The starting design is an antibody Fv that sits on a VOC domain-containing protein from Gammaproteobacteria, with both its heavy chain (HC) and light chain (LC) resting mainly on the target's loops.

Target: MQFDHIGLVVPDLASGEAYCREVLGLTRFSVAVEDPLQKVWVQFVHDEGGLCYELVAPATEDSPVTQVLKTRRNVINHLAYRVPCLAESAARLRDQRHLPLGPSQPAIAFGGAHVQFFLSPLGHIVELIEAPTA

Starting design: VH: QVQLVQSGAEVKKPGASVKVSCKASGYNFKYYFINWVRQATGQGLEWMGWILPYNGKTGYAQKFQGRVTMTRNTSISTAYMELSSLRSEDTAVYYCARPPNGRGREPLAYWGQGTTVTVSS VL: QSVLTQPPSVSAAPGQKVTISCSGSSSNIGYYIVSWYQQLPGTAPKLLIYDDDERLSGIPDRFSGSKSGTSATLGITGLQTGDEADYYCGTADSSLGGQAVFGGGTKLTVL

Computed backbone of the complex, before any changes:
Amino acid sequence: MQFDHIGLVVPDLASGEAYCREVLGLTRFSVAVEDPLQKVWVQFVHDEGGLCYELVAPATEDSPVTQVLKTRRNVINHLAYRVPCLAESAARLRDQRHLPLGPSQPAIAFGGAHVQFFLSPLGHIVELIEAPTA
Amino acid sequence: QVQLVQSGAEVKKPGASVKVSCKASGYNFKYYFINWVRQATGQGLEWMGWILPYNGKTGYAQKFQGRVTMTRNTSISTAYMELSSLRSEDTAVYYCARPPNGRGREPLAYWGQGTTVTVSS
Amino acid sequence: QSVLTQPPSVSAAPGQKVTISCSGSSSNIGYYIVSWYQQLPGTAPKLLIYDDDERLSGIPDRFSGSKSGTSATLGITGLQTGDEADYYCGTADSSLGGQAVFGGGTKLTVL
Repeated sequence: MQFDHIGLVVPDLASGEAYCREVLGLTRFSVAVEDPLQKVWVQFVHDEGGLCYELVAPATEDSPVTQVLKTRRNVINHLAYRVPCLAESAARLRDQRHLPLGPSQPAIAFGGAHVQFFLSPLGHIVELIEAPTA
Repeated sequence: QVQLVQSGAEVKKPGASVKVSCKASGYNFKYYFINWVRQATGQGLEWMGWILPYNGKTGYAQKFQGRVTMTRNTSISTAYMELSSLRSEDTAVYYCARPPNGRGREPLAYWGQGTTVTVSS
Repeated sequence: QSVLTQPPSVSAAPGQKVTISCSGSSSNIGYYIVSWYQQLPGTAPKLLIYDDDERLSGIPDRFSGSKSGTSATLGITGLQTGDEADYYCGTADSSLGGQAVFGGGTKLTVL
């Protein structure tokens, strides 16, 4: 597994950007992108060391992240990892007591690559992103 | 192998329209933005707009708003850029391009070979 | 007329180092990530650097990117005659609603 980003659920990208810029001093923003498959707005930001944050805001009322905002649980939402084969890594996570939070789905933010979310036995969310090696 | 293959050179008169095609292969066409960029002879790169083939949504540079239409046909993995009311200033090489894997609609990692459009009277 | 300003040309000898600047504002380079492109004569542009300082896979480490404030810099060490090309910076601009913008380009001559 190779680390990709930390997902942060925010009520809107403007407030997430303001926090990253004004409180954390971050200045390396991507352009915001709507992902109609995942029903979210996404914006990436990097610190000087190259650590990547993914700001995730609901694009619709039925967005999967809307519940996260209502409960305010898991707004530091997930750790994401690139893996060469999603099915194989997902099986290993299930064997290590990770609970799938849904089926794999394509993500436009990752060029249609399939992603899948798991609840870890430590209580945090892990995202797998399928990125076959060349 | 990701590949973008564009239609051939076009010669047009002022006031006409041109439609450039960009056929994609080697990846899932629906899920990547396609950008259009032009370059007049001896000039720099000029961004024109993007299309997301998944839903056909577009965003156009203000300079081209009202003259450019970007469309796609997902069944043949092809994007199109149509520029109307052509002027001599529209003489340029027109490129389609898409982002690298995994990072939204920027930057532009894969480029078509370019389509020369000449507008002359 | 680009909002990003590059020198029109730079030159150096083989084996030397050059830097190519890209000057912008708080609405573009000072907020958005910067990319760098190489365009060899008669070819389409090629992405070199993304996310300010990350090399695309397959790009030699003698190419580097950096950003300070509202200015970005492409560095090229160990110049080769095959590096003779036009170089463009690219980013987005918030005053244009996040639309992409390119610098005017810099012609590198390797003498």

All structures and changes in binding described here are computed, not measured. Numbering runs sequentially along each chain, and residues without an HC or LC label belong to the target.

The light chain lies along target residues Arg28 to Val31, with LC Asp52 and LC Asp53 forming salt bridges to Arg28. The heavy chain covers Val31 to Leu37 and a second stretch, Pro106 to Gly112.

The first variant combines HC E106L and LC Y32N. HC Glu106 touches Val31 and hydrogen-bonds to its backbone, while LC Tyr32 rests on Ser30 and Val31. The variant is predicted to bind much more weakly. It cannot be placed reliably on the target, so a lost hold around Val31 is only a guess.

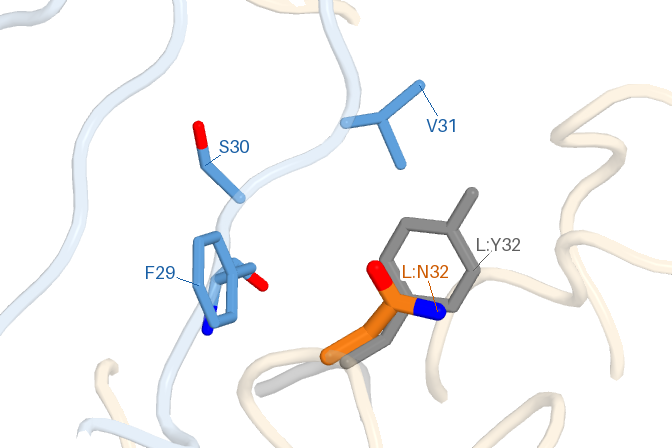
LC Y32N, overlaid on the earlier pose, with the old side chain gray, the new one orange, and target Phe29, Ser30 and Val31 blue. Here and below, any dashes link polar atoms that lie close in one sampled model; the text follows the consensus of the predictions, so the two can differ.

Next come HC F33H and LC I33F. HC Phe33 contacts Val33, and LC Ile33 lies against Arg28, Phe29 and Ser30. Predicted to bind more tightly, this becomes the best design so far. LC Phe33 keeps a backbone hydrogen bond to Phe29 and also reaches His46, while HC His33 only grazes Val33. The added reach plausibly helps, though neither mutation is tested alone.

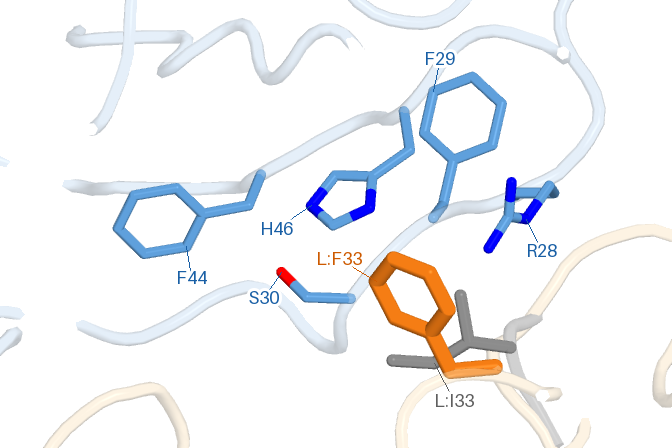
LC I33F beside target Arg28, Phe29, Ser30 and His46.

HC H33Y and LC F33T revisit these positions, replacing the histidine near Val33 and the ring that reaches His46. The pair is predicted to bind more weakly. HC Tyr33 restores packing on Val33, but LC Thr33 loses Ser30 and His46, suggesting that threonine is too small for this patch.

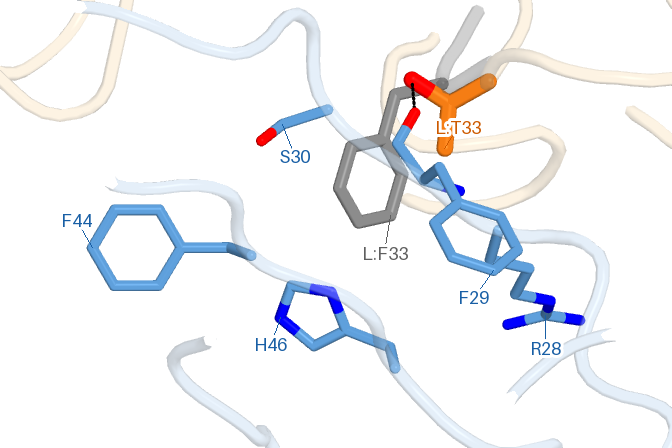
LC F33T beside target Arg28, Phe29, Ser30 and His46.

LC F33D replaces the same ring, joined by HC G102F at a glycine that skims Ile108 to Gly111. Predicted binding is much weaker. LC Asp33 retains only the backbone bond to Phe29, and HC Phe102 makes little contact. A short, charged side chain is probably a poor substitute for a broad packing surface, even near Arg28.

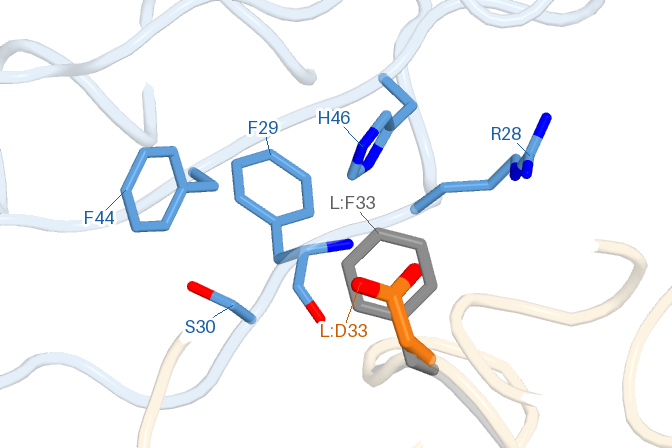
LC F33D with target Arg28, Phe29 and His46.

HC L52V shortens a leucine lying on Pro36 and Ile108, while HC K57Q removes the charge that pairs with Glu34. This variant is predicted to bind far more weakly, and its pose is uncertain. Lost packing, the lost charge or both could be responsible.

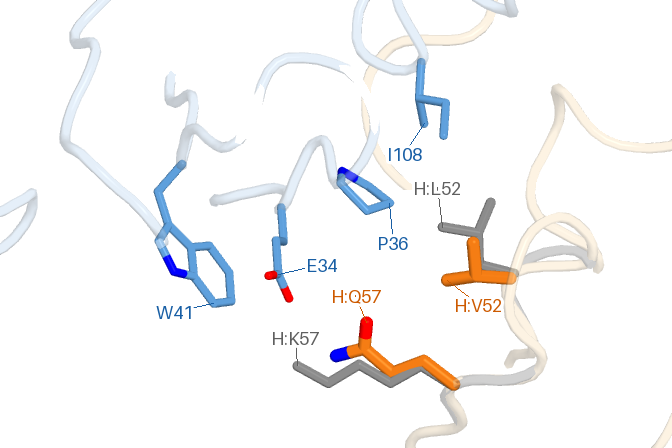
HC K57Q and HC L52V, overlaid on the earlier pose, near target Glu34, Pro36 and Ile108.

HC R103K is paired with LC F33T, again replacing the ring on Ser30 and His46. HC Arg103 forms a salt bridge with Asp4, contacts Phe44 and Phe110, and shares a backbone hydrogen bond with Ala109. The result is predicted to bind much more weakly. HC Lys103 keeps the bridge and packing but loses the backbone bond, and LC Thr33 packs only against Arg28. The missing ring is a likely contributor.

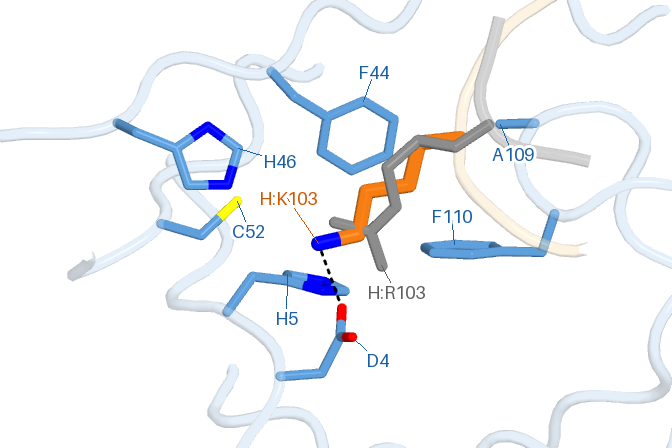
HC R103K among target Asp4, Phe44, Ala109 and Phe110.

HC Y32L and LC Y31R replace two tyrosines. HC Tyr32 touches Gly111 and bonds to its backbone; LC Tyr31 lies against Glu17, Arg21 and Phe29 and hydrogen-bonds to Glu17 and Gln43. The variant is predicted to bind more tightly, and both mutations are kept. HC Leu32 still covers Gly111, while LC Arg31 forms a salt bridge with Glu17 that may outweigh repulsion from nearby Arg21. The third heavy-chain loop also gains contacts with Val31, Val33 and Ala109 while releasing Asp4 and Phe44, so the cause may be distributed.

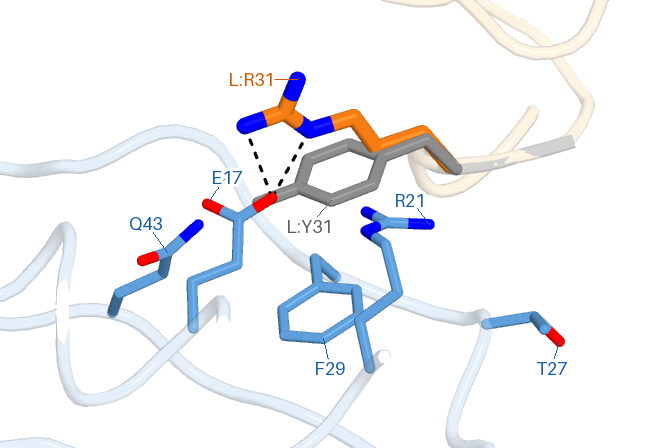
LC Y31R near target Glu17, Arg21, Phe29 and Gln43.

HC L32T changes the leucine on Gly111, and LC G30Y enlarges a glycine at the fringe of Arg21 and Thr27. Predicted binding is essentially unchanged, and neither is kept. HC Thr32 adds a hydrogen bond to the Gly111 backbone, with no evident net benefit, and LC Tyr30 remains peripheral.

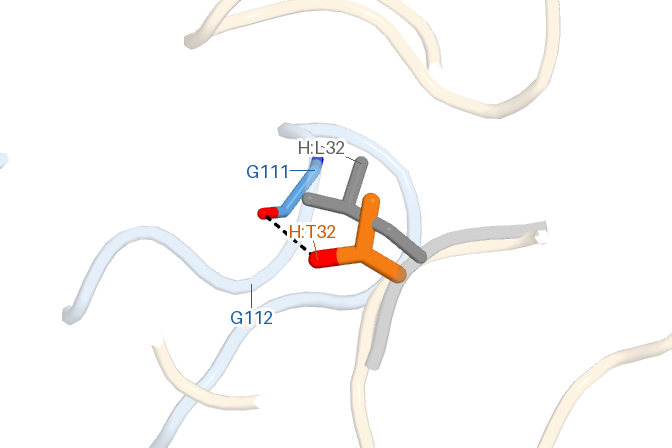
HC L32T beside target Gly111 and Gly112.

HC R103K returns, now with HC N101E. At this stage HC Arg103 holds only a backbone bond to Gly111, and HC Asn101 has no consistent target partner. This combination is predicted to bind more tightly and becomes the best design so far. The contacts do not explain why: HC Glu101 finds no steady partner either, and HC Lys103 merely brushes Ala109 to Gly111.

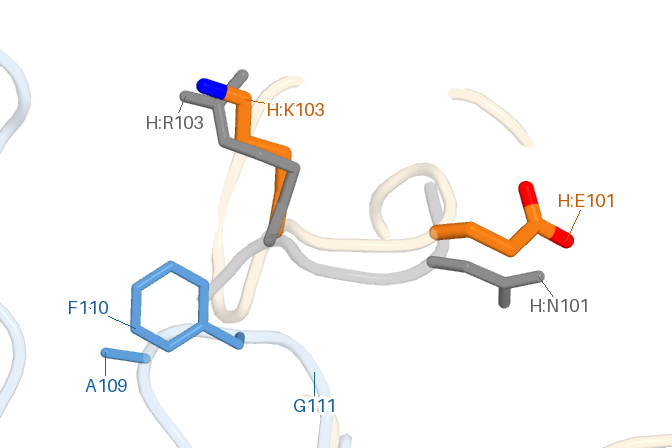
HC R103K and HC N101E with target Ala109, Phe110 and Gly111.

HC Y54L alters a tyrosine on Pro36 and Leu37, and LC F33W enlarges the ring spanning Arg28 to Ser30 and His46. Together they give weaker predicted binding. HC Leu54 keeps both partners, and LC Trp33 adds Phe44 and a hydrogen bond to the Arg28 backbone, so the contacts leave the decline unexplained.

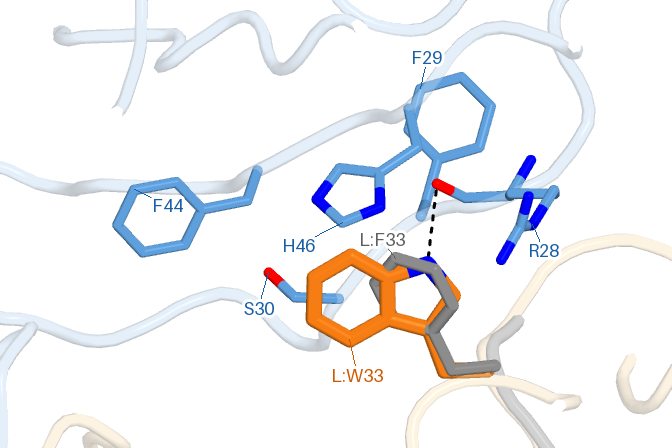
LC F33W among target Arg28, Phe29, Phe44 and His46.

HC G104I and HC R105Q change neighbours. HC Gly104 skirts Ile108, Ala109 and Gly111, while HC Arg105 lies on Val31 and bonds to the Ala32 backbone. The variant is predicted to bind more weakly. Both new residues touch Val33, and HC Ile104 also meets Ala109, but the arginine's contacts vanish. That loss, or reduced loop flexibility without glycine, may be the cost.

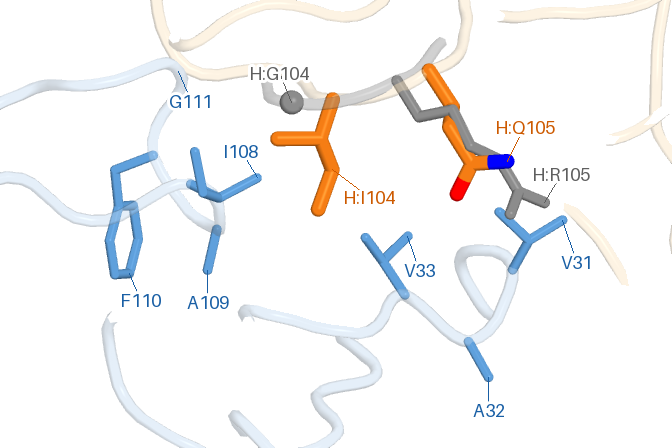
HC G104I and HC R105Q near target Val31, Ala32, Val33 and Ala109.

HC Y54D and HC G102R put charges in place of the tyrosine on Pro36 and Leu37 and the glycine bordering Ala109 to Gly111. Much weaker binding is predicted. HC Arg102 pairs with Asp4 and touches Phe110, but approaches the like-charged Arg82. HC Asp54 hardly reaches Pro36, which HC Leu52 also loses. Uncovering this hydrophobic patch is probably costly.

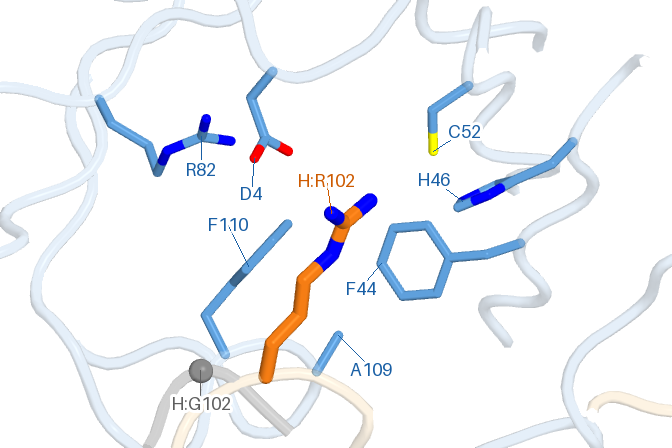
HC G102R near target Asp4, Arg82 and Phe110.

HC R105Q and HC E106L are now combined. Both original residues contact Val31, and the arginine also bonds to Ala32. This variant is predicted to bind far more weakly. HC Gln105 preserves the Ala32 bond, but neither replacement packs well against Val31, which suggests that covering it matters.

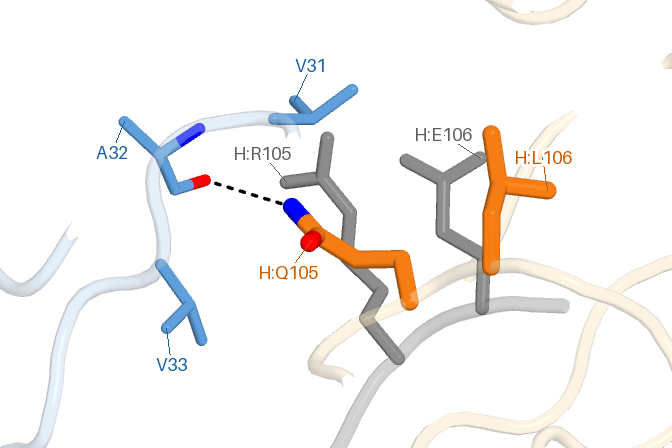
HC R105Q and HC E106L beside target Val31, Ala32 and Val33.

HC Y31V trims a ring touching Leu37, Pro106, Ile108 and Gly112, while LC D51Y changes a residue whose backbone bonds to Arg28. The design is predicted to bind more weakly. LC Tyr51 keeps that bond and gains His46, but HC Val31 falls short of Leu37. Tyrosine may be useful because it bridges the two target stretches.

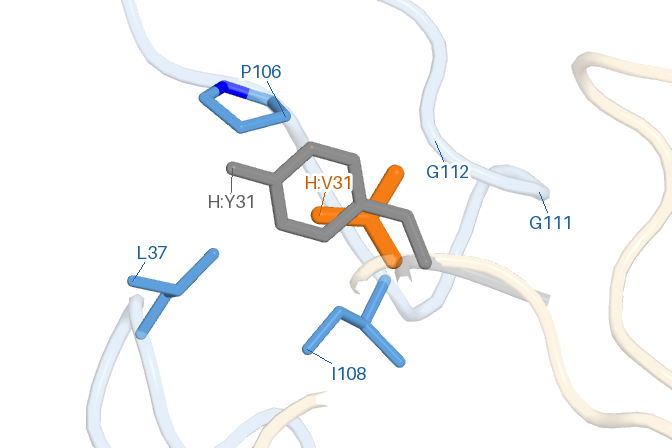
HC Y31V among target Leu37, Pro106, Ile108 and Gly112.

HC G104K replaces the glycine near Ala109, and LC R31S replaces the arginine paired with Glu17. Predicted binding weakens sharply. HC Lys104 only grazes Ser30. LC Ser31 bonds through its backbone to Arg21 but loses both the salt bridge and a backbone bond to Phe29, probably a poor trade.

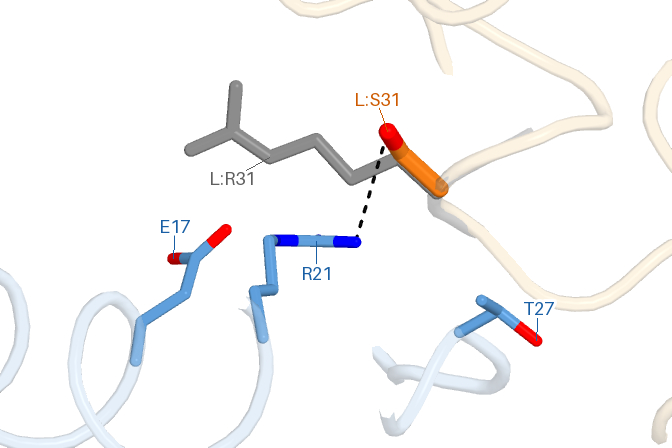
LC R31S near target Glu17, Arg21 and Thr27.

HC L52H changes the leucine on Pro36 and Ile108, alongside LC G30L at the glycine just reaching Thr27. The variant is predicted to bind much more weakly. LC Leu30 stays marginal, while HC His52 keeps Ile108 but loses Pro36. A polar ring may fit the proline's nonpolar face less well than leucine does.

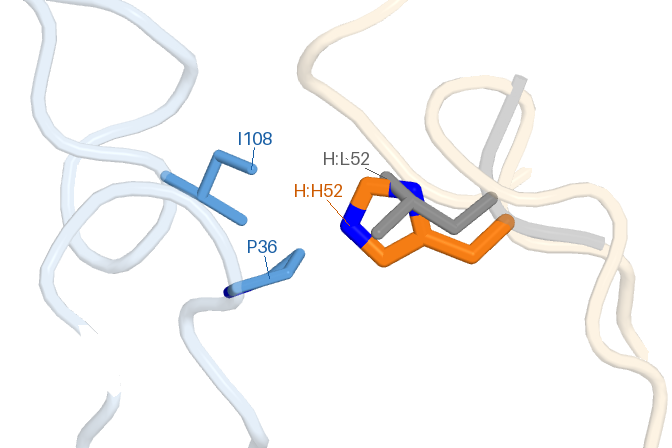
HC L52H beside target Pro36 and Ile108.

The best design overall carries HC Y32L, F33H, N101E and R103K with LC Y31R and I33F. It is predicted to bind much more tightly than the start, with a confidently modelled interface.

Final design: VH: QVQLVQSGAEVKKPGASVKVSCKASGYNFKYLHINWVRQATGQGLEWMGWILPYNGKTGYAQKFQGRVTMTRNTSISTAYMELSSLRSEDTAVYYCARPPEGKGREPLAYWGQGTTVTVSS VL: QSVLTQPPSVSAAPGQKVTISCSGSSSNIGRYFVSWYQQLPGTAPKLLIYDDDERLSGIPDRFSGSKSGTSATLGITGLQTGDEADYYCGTADSSLGGQAVFGGGTKLTVL

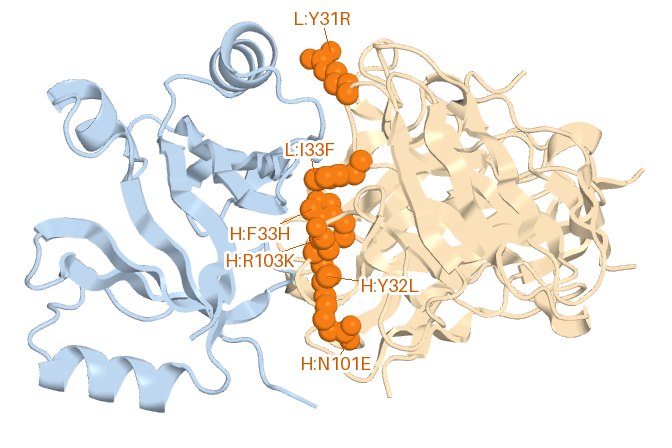
The final complex, with the target pale blue, the binder pale orange and side chains that differ from the start as orange spheres.

Because mutations come in pairs, preferences at single positions remain inferences. On the light chain, the predictions favor a positive charge at LC 31 facing Glu17 and phenylalanine at LC 33 reaching His46, both with backbone bonds to Phe29. The best design also retains aromatic LC Tyr32 on Ser30 and the acidic LC Asp52 and LC Asp53 beside Arg28, though those two acids are never varied.

On the heavy chain, the predictions favor aromatic or nonpolar cover for Pro36, Leu37 and Ile108 from HC Tyr31, HC Leu52 and HC Tyr54, with HC Lys57 paired to Glu34. They also favor the long side chains of HC Arg105 and HC Glu106 over Val31, while HC 32 accepts leucine or threonine against Gly111. They argue against small polar residues at LC 31 and LC 33, shorter or more polar residues over the hydrophobic patch, and bulky replacements for HC Gly102 and HC Gly104, even where these add contacts.